Nanobody variants against ribosomal silencing factor RsfS

The target was ribosomal silencing factor RsfS from Rhodospirillales.

Target sequence: MEAERKKPKSRAKKKPAPASDAARALLDLVVKTLDDNKAEEILSIDLAGKSSIADYMVIANGRSGRQVTALADYVVKAVDEAKLGPCRTEGKSAGDWVLIDAGDVIVHLFRPEVRDFYKLEKMWQADFRPGEE

Starting nanobody sequence: EVQLLESGGGEVQPGGSLRLSCAASGFTRFLGPMSWYRQAPGKQREWVSVILPFGLTYYAESVKGRFTISRDNAKNTLYLQMSSLRAEDTAVYYCAKISSPSKARTVEGIEYWGQGTLVTVKP

Here is the predicted structure of the unmutated complex.
Amino acid sequence: MEAERKKPKSRAKKKPAPASDAARALLDLVVKTLDDNKAEEILSIDLAGKSSIADYMVIANGRSGRQVTALADYVVKAVDEAKLGPCRTEGKSAGDWVLIDAGDVIVHLFRPEVRDFYKLEKMWQADFRPGEE
Amino acid sequence: EVQLLESGGGEVQPGGSLRLSCAASGFTRFLGPMSWYRQAPGKQREWVSVILPFGLTYYAESVKGRFTISRDNAKNTLYLQMSSLRAEDTAVYYCAKISSPSKARTVEGIEYWGQGTLVTVKP
Repeated sequence: MEAERKKPKSRAKKKPAPASDAARALLDLVVKTLDDNKAEEILSIDLAGKSSIADYMVIANGRSGRQVTALADYVVKAVDEAKLGPCRTEGKSAGDWVLIDAGDVIVHLFRPEVRDFYKLEKMWQADFRPGEE
Repeated sequence: EVQLLESGGGEVQPGGSLRLSCAASGFTRFLGPMSWYRQAPGKQREWVSVILPFGLTYYAESVKGRFTISRDNAKNTLYLQMSSLRAEDTAVYYCAKISSPSKARTVEGIEYWGQGTLVTVKP
């Protein structure tokens, strides 16, 4: 059900009310670019019925902060070369999470341990307040 | 440039409710992780709550069950619904934009701060 292999949801292809053909082309380009450059755990989410901020969200891992930053650069370059931009990015300086806003597609790139922090049983348990006090 | 502006503070009786808002300008839209902090007089700033991408939320133990963080991406606005307020909740509340989820536990992970809005719970 929530596996990612493909199917579930990228929903796949069945979108009736058409997310535009441009949004689908952008999604496919982003996913291909990430896959070609060895991103891991790539997940596409169709945002219809969930959020109007974009048509799709893509989540993937890079193995290191340097790879996360490089993946972001590859995606931005690919989107710009295809004339599907512009893109804006956040978080590149830290390299542990990068958000790419490509309009119809929003991309989140993480180091694996940071992606695990989103499910942070440890923050959830009781030490959610890290070091700020 | 990014600016965060809180509003909704004021005086309230114990047990009362308030909703704080944080309007973000300079963003084009969907925001990464955002949080609320507070600083009571004479005390250090302390974390209150965070909302992460995908809607995950976490709360400091002292406010869990009483406060709810949320956001409206279409309006670029972060909210904190506060209920069952107590005298110890009196503080200036700050909205904060986190630059890195792994540093969300430290002030070092905060990229931008709002100016703050005062909440006073009367004795």

All structures and binding outcomes here were computed predictions, and none was measured.

The first candidate changed Pro33 to Ile in CDR1 and Ser100 to His in CDR3, for a predicted loss. In the parent, Pro33 lay against target Trp97 and Ser100 hydrogen-bonded to target Asp96. Larger side chains may have disturbed either contact, but the candidate could not be placed reliably on the target. The starting design remained the parent.

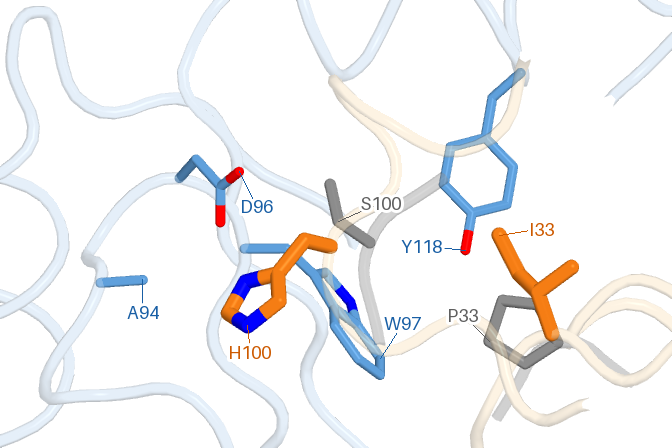
Ser100 to His and Pro33 to Ile near target Asp96 and Trp97, with old side chains gray, new ones orange and target residues blue. Dashes in these pictures mark polar contacts in a single prediction; the text follows the consensus of the predictions, so the two can differ.

Thr28 to Ile in CDR1, with Ser99 to Gly and Val107 to Pro in CDR3, left predicted binding about the same. Either residue at 28 only grazed target Arg88, position 99 stayed in light contact around target Gly91, and position 107 had no lasting partner. These peripheral mutations were not kept.

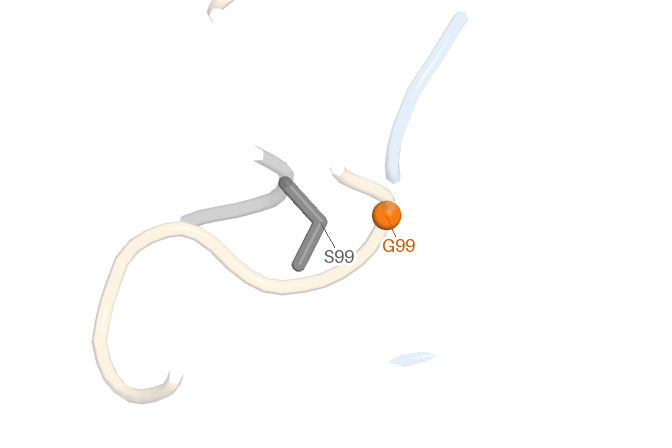
Ser99 to Gly, with no target residue near enough to be drawn.

Combining Pro53 to Arg in CDR2 with Pro101 to Leu and Val107 to Pro in CDR3 brought a predicted loss. Pro53 had rested on target His108 and Tyr118, and Pro101 on target Trp97 and Tyr118. A long, charged arginine may have suited this aromatic surface poorly, though no dependable pose emerged to show it. The parent stood.

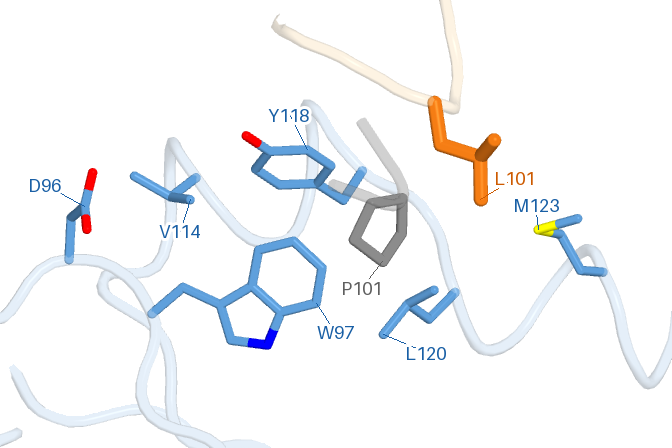
Pro101 to Leu near target Trp97, Val114 and Tyr118.

Phe54 to Leu in CDR2, with Ala104 to Ile and Arg105 to Lys in CDR3, made little predicted difference and was set aside. Phe54 had packed against target Met57 and Ile59. In a shifted pose, leucine met target Leu47 and Met57, perhaps an adequate hydrophobic substitute in this parent. Neither new CDR3 residue held a steady contact.

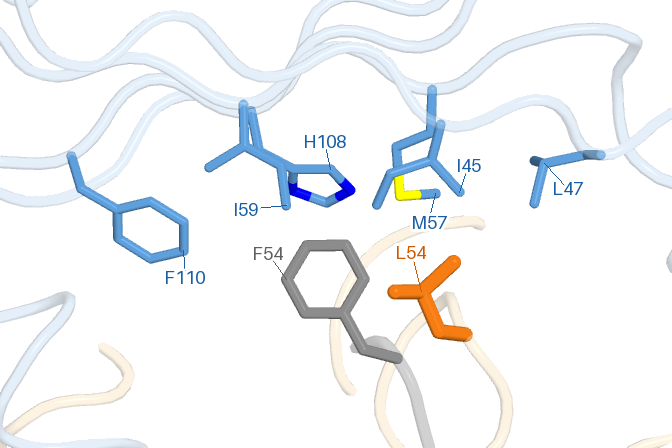
Phe54 to Leu near target Leu47, Met57 and Ile59.

With Thr28 to Trp and the CDR3 mutation Ser102 to Tyr, predicted binding stayed roughly level. Trp28 reached well beyond threonine, lying against target Pro86, Arg88 and Asp101 and hydrogen-bonding to the aspartate. Tyr102 gave up serine's hydrogen bond to target Asp96 but added packing with target Val114 and a backbone hydrogen bond to target Tyr118. As the binder shifted, Pro33 left target Trp97, so new and lost contacts may have cancelled. Neither mutation was retained.

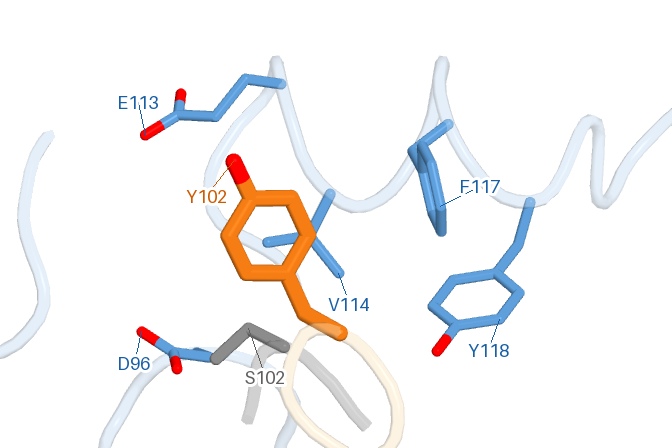
Ser102 to Tyr near target Asp96, Val114 and Phe117, with the parent overlaid on the new pose.

Phe30 to Ile in CDR1, Pro53 to Gly and Arg105 to His together produced a predicted gain. Position 30 still only brushed target Glu90, and position 105 lost a faint contact with target Phe128. In the adjusted pose, Gly53 replaced proline's packing with a backbone hydrogen bond to target Tyr118. Removing proline's backbone constraint may have helped, although that mutation was not tested alone. This candidate became the parent.

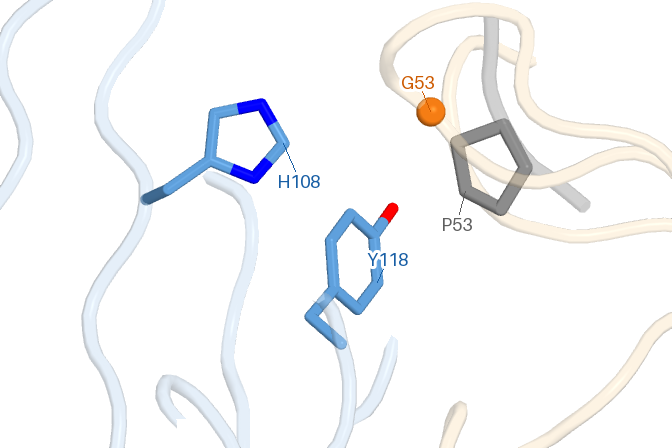
Pro53 to Gly beside target His108 and Tyr118.

Gly53 to Tyr and Tyr58 to Gly in CDR2, plus Ser100 to Lys, gave a large predicted loss. The parent had hydrogen bonds from Gly53 to target Tyr118 and from Ser100 to target Asp96, while Tyr58 leaned on target Glu121. With all these sites altered and no credible pose, the cause could not be assigned. The mutations were dropped.

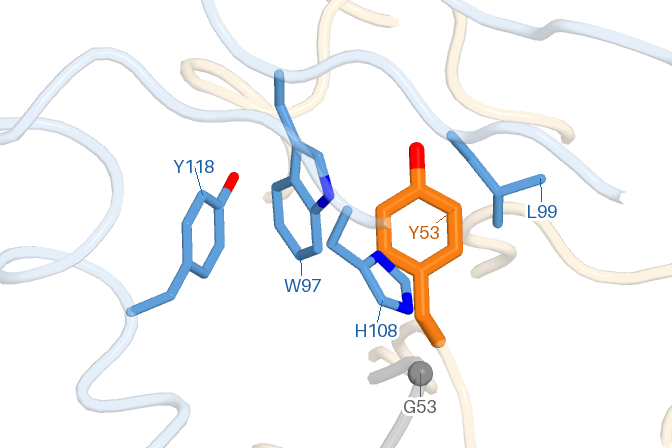
Gly53 to Tyr among target Trp97, Leu99, His108 and Tyr118.

Pairing Tyr58 to Asn with Pro101 to Leu was about neutral in the prediction. Asn58 lost the contact with target Glu121. Leu101 kept proline's packing partners, reached target Phe110 and made a backbone hydrogen bond to target Asp96. Position 101 thus seemed to have room for a larger nonpolar residue, but the parent was retained.

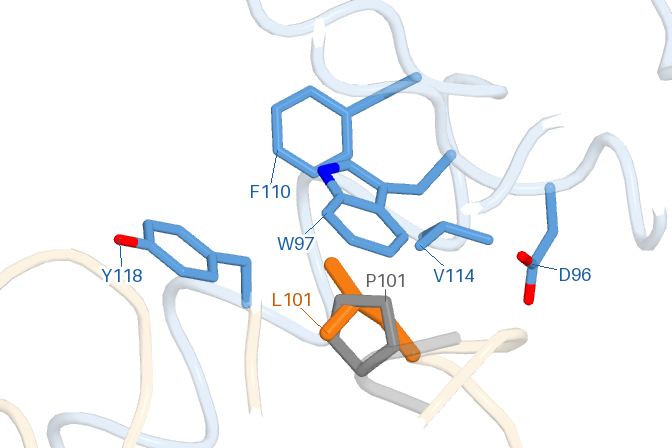
Pro101 to Leu near target Asp96, Trp97 and Phe110.

Arg29 to Lys in CDR1, Phe54 to Ile and Ser102 to Arg led to a large predicted loss and were discarded. Arg29 had formed a salt bridge with target Asp101 and hydrogen bonds to the backbone of target Ile53 and Gly103. Phe54 had contacted target Met57 and Tyr118, while Ser102 sat loosely near target Asp96. Lysine lacks arginine's broad array of hydrogen-bond donors, which may have mattered, but the candidate's placement was too uncertain to tell.

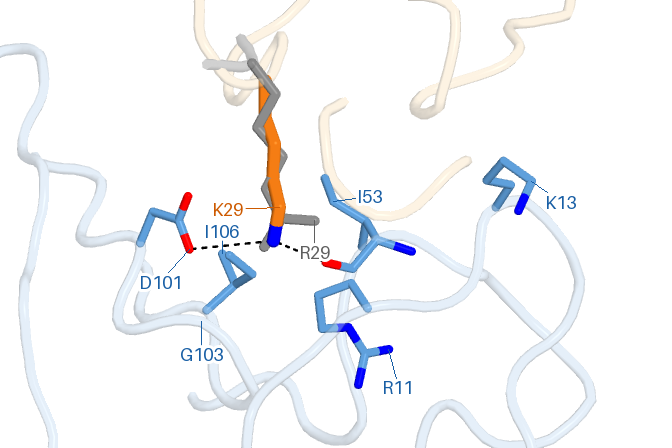
Arg29 to Lys near target Ile53, Asp101 and Gly103.

Gly53 to Ile and His105 to Arg yielded a large predicted gain. Where glycine had offered a backbone hydrogen bond, the binder's Ile53 nestled against target Trp97, His108, Phe110 and Tyr118. The pose moved, bringing binder Phe54 onto target Phe110 and binder Leu56 onto target Tyr118. Because neither residue at 105 had a steady contact, filling this aromatic site with a branched hydrophobic side chain was the likelier explanation. Both mutations passed into the new parent.

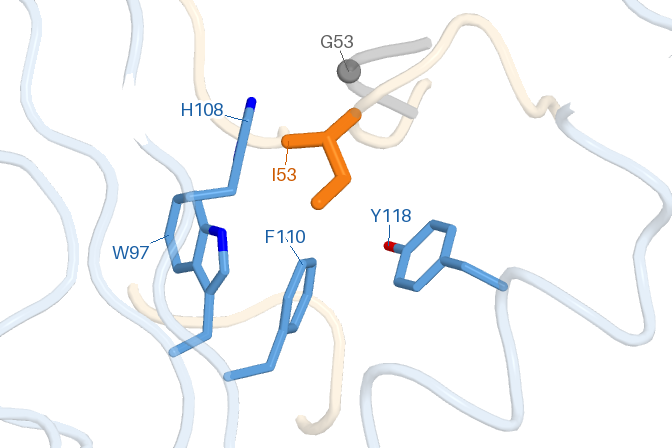
Gly53 to Ile among target Trp97, His108, Phe110 and Tyr118.

Changing the binder's Ile53 to Phe and Phe54 to Leu resulted in a predicted loss. Phe53 spread to residues including target Met57, Leu99 and Ile106 but left target Trp97 and Phe110. Leu54 touched only target Met123 and Trp124, giving up most of phenylalanine's broad hydrophobic patch. Moving the ring along by one position apparently made a poorer fit, and the parent stayed.

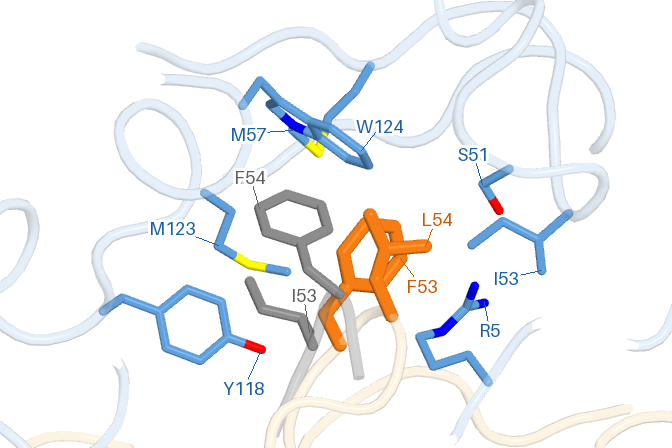
Binder Ile53 to Phe and Phe54 to Leu near target Met57, Tyr118 and Met123, with the parent overlaid on the new pose.

For Arg29 to Lys, its CDR1 neighbor Leu31 to Ile, and Phe54 to Leu, the predicted loss was large. Lys29 kept the salt bridge to target Asp101 but lost the hydrogen bonds to the target backbone. Binder residues 31 and 32 lost their backbone hydrogen bonds to target Glu90, and Leu54 retained only target Met57. Preserving charge and hydrophobicity seemed insufficient where shape also mattered. None of the mutations went forward.

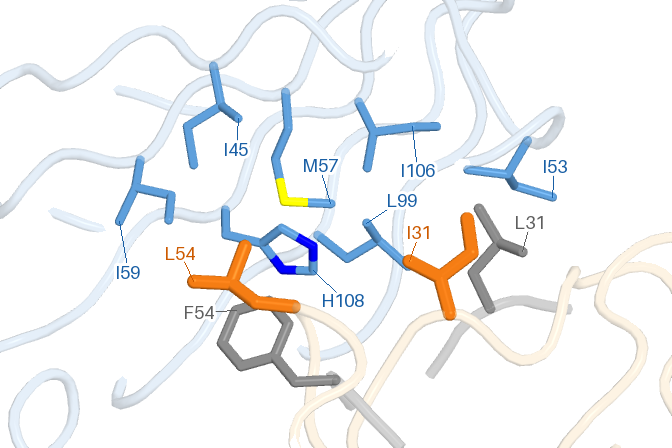
Phe54 to Leu and Leu31 to Ile near target Met57, Ile59, Leu99 and Ile106.

Tyr58 to Arg, Ser99 to Arg and Ser102 to Thr amounted to no clear predicted change. Arg58 added a salt bridge to target Glu121, Arg99 remained marginal, and Thr102 preserved the hydrogen bond to target Asp96 while touching target Val114. Binder Leu31 slipped off target Ile53, possibly offsetting the additions. The parent was kept.

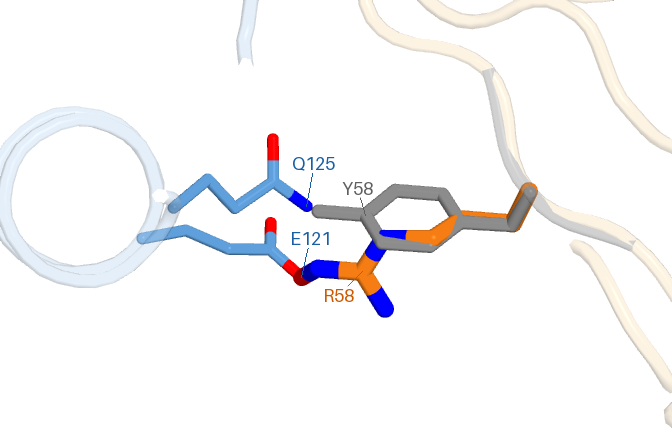
Tyr58 to Arg near target Glu121 and Gln125, with the parent overlaid on the new pose.

Ile30 to Val, Leu31 to Phe and Ser100 to Gly came with a large predicted loss and were rejected. Ile30 had hardly engaged the target, but Leu31 had fitted against target Ile53, Leu99, Asp101 and Ile106, and Ser100 had hydrogen-bonded to target Asp96. No reliable pose was found, leaving crowding at 31 and the missing hydroxyl at 100 as possible causes.

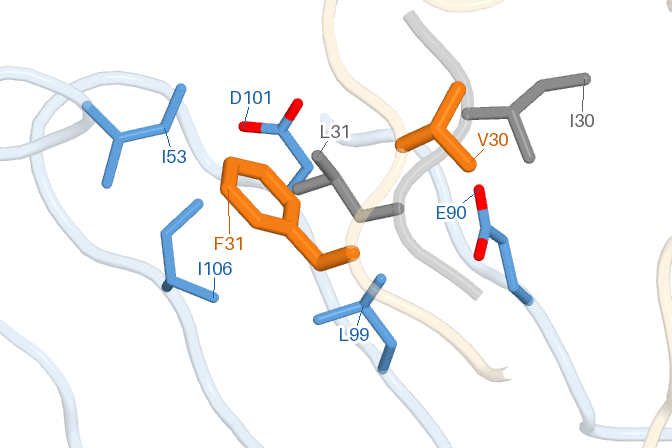
Leu31 to Phe and Ile30 to Val near target Ile53, Glu90, Leu99 and Ile106.

Gly32 to Met in CDR1, with Phe54 to Lys and Leu56 to His in CDR2, also gave a large predicted loss. Gly32 had made a backbone hydrogen bond to target Glu90, and Phe54 and Leu56 had covered the hydrophobic surface around target Tyr118. Added bulk at 32 or polar groups on that surface could have been responsible, though the complex could not be modelled with confidence. The parent was unchanged.

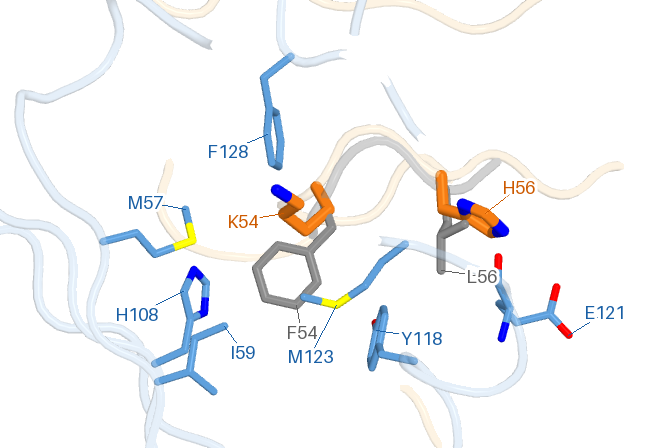
Phe54 to Lys and Leu56 to His near target Met57, Tyr118 and Met123, with the candidate overlaid on the parent's pose.

The best design overall was the candidate that introduced Gly53 to Ile and restored Arg105. It differed from the start only by Phe30 to Ile and Pro53 to Ile and showed a large predicted gain over it, with moderate confidence in the modelled interface.

Final sequence: EVQLLESGGGEVQPGGSLRLSCAASGFTRILGPMSWYRQAPGKQREWVSVILIFGLTYYAESVKGRFTISRDNAKNTLYLQMSSLRAEDTAVYYCAKISSPSKARTVEGIEYWGQGTLVTVKP

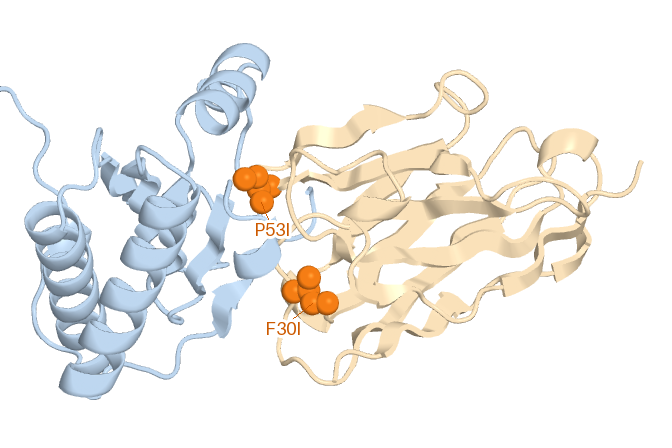
The final complex, with the target pale blue, the binder pale orange and side chains that differ from the start as orange spheres.

The predictions favored a hydrophobic CDR2, with isoleucine at 53 against target Trp97, His108, Phe110 and Tyr118, phenylalanine at 54 across the patch around target Met57, and leucines at 52 and 56 on target Tyr118. In CDR1 they favored Arg29 for target Asp101 and the nearby backbone, Leu31 against target Leu99 and Ile106, Gly32 beside target Glu90, and Pro33 on target Trp97. CDR3 answered the target's acidic residues, with Lys97 pairing with target Glu90 and small hydroxyl side chains at 100 and 102 bonding to target Asp96.

Binder positions 28, 58, 99, 101 and 102 accepted some substitutions without predicted benefit, even when contacts were added. The changes to avoid, all judged from combined mutations, were lysine at 29, replacements at 31 to 33 or 100, and arginine or an aromatic ring at 53. The predictions also favored keeping Phe54, since leucine was tolerated there in the starting design but accompanied losses once the binder carried Ile53.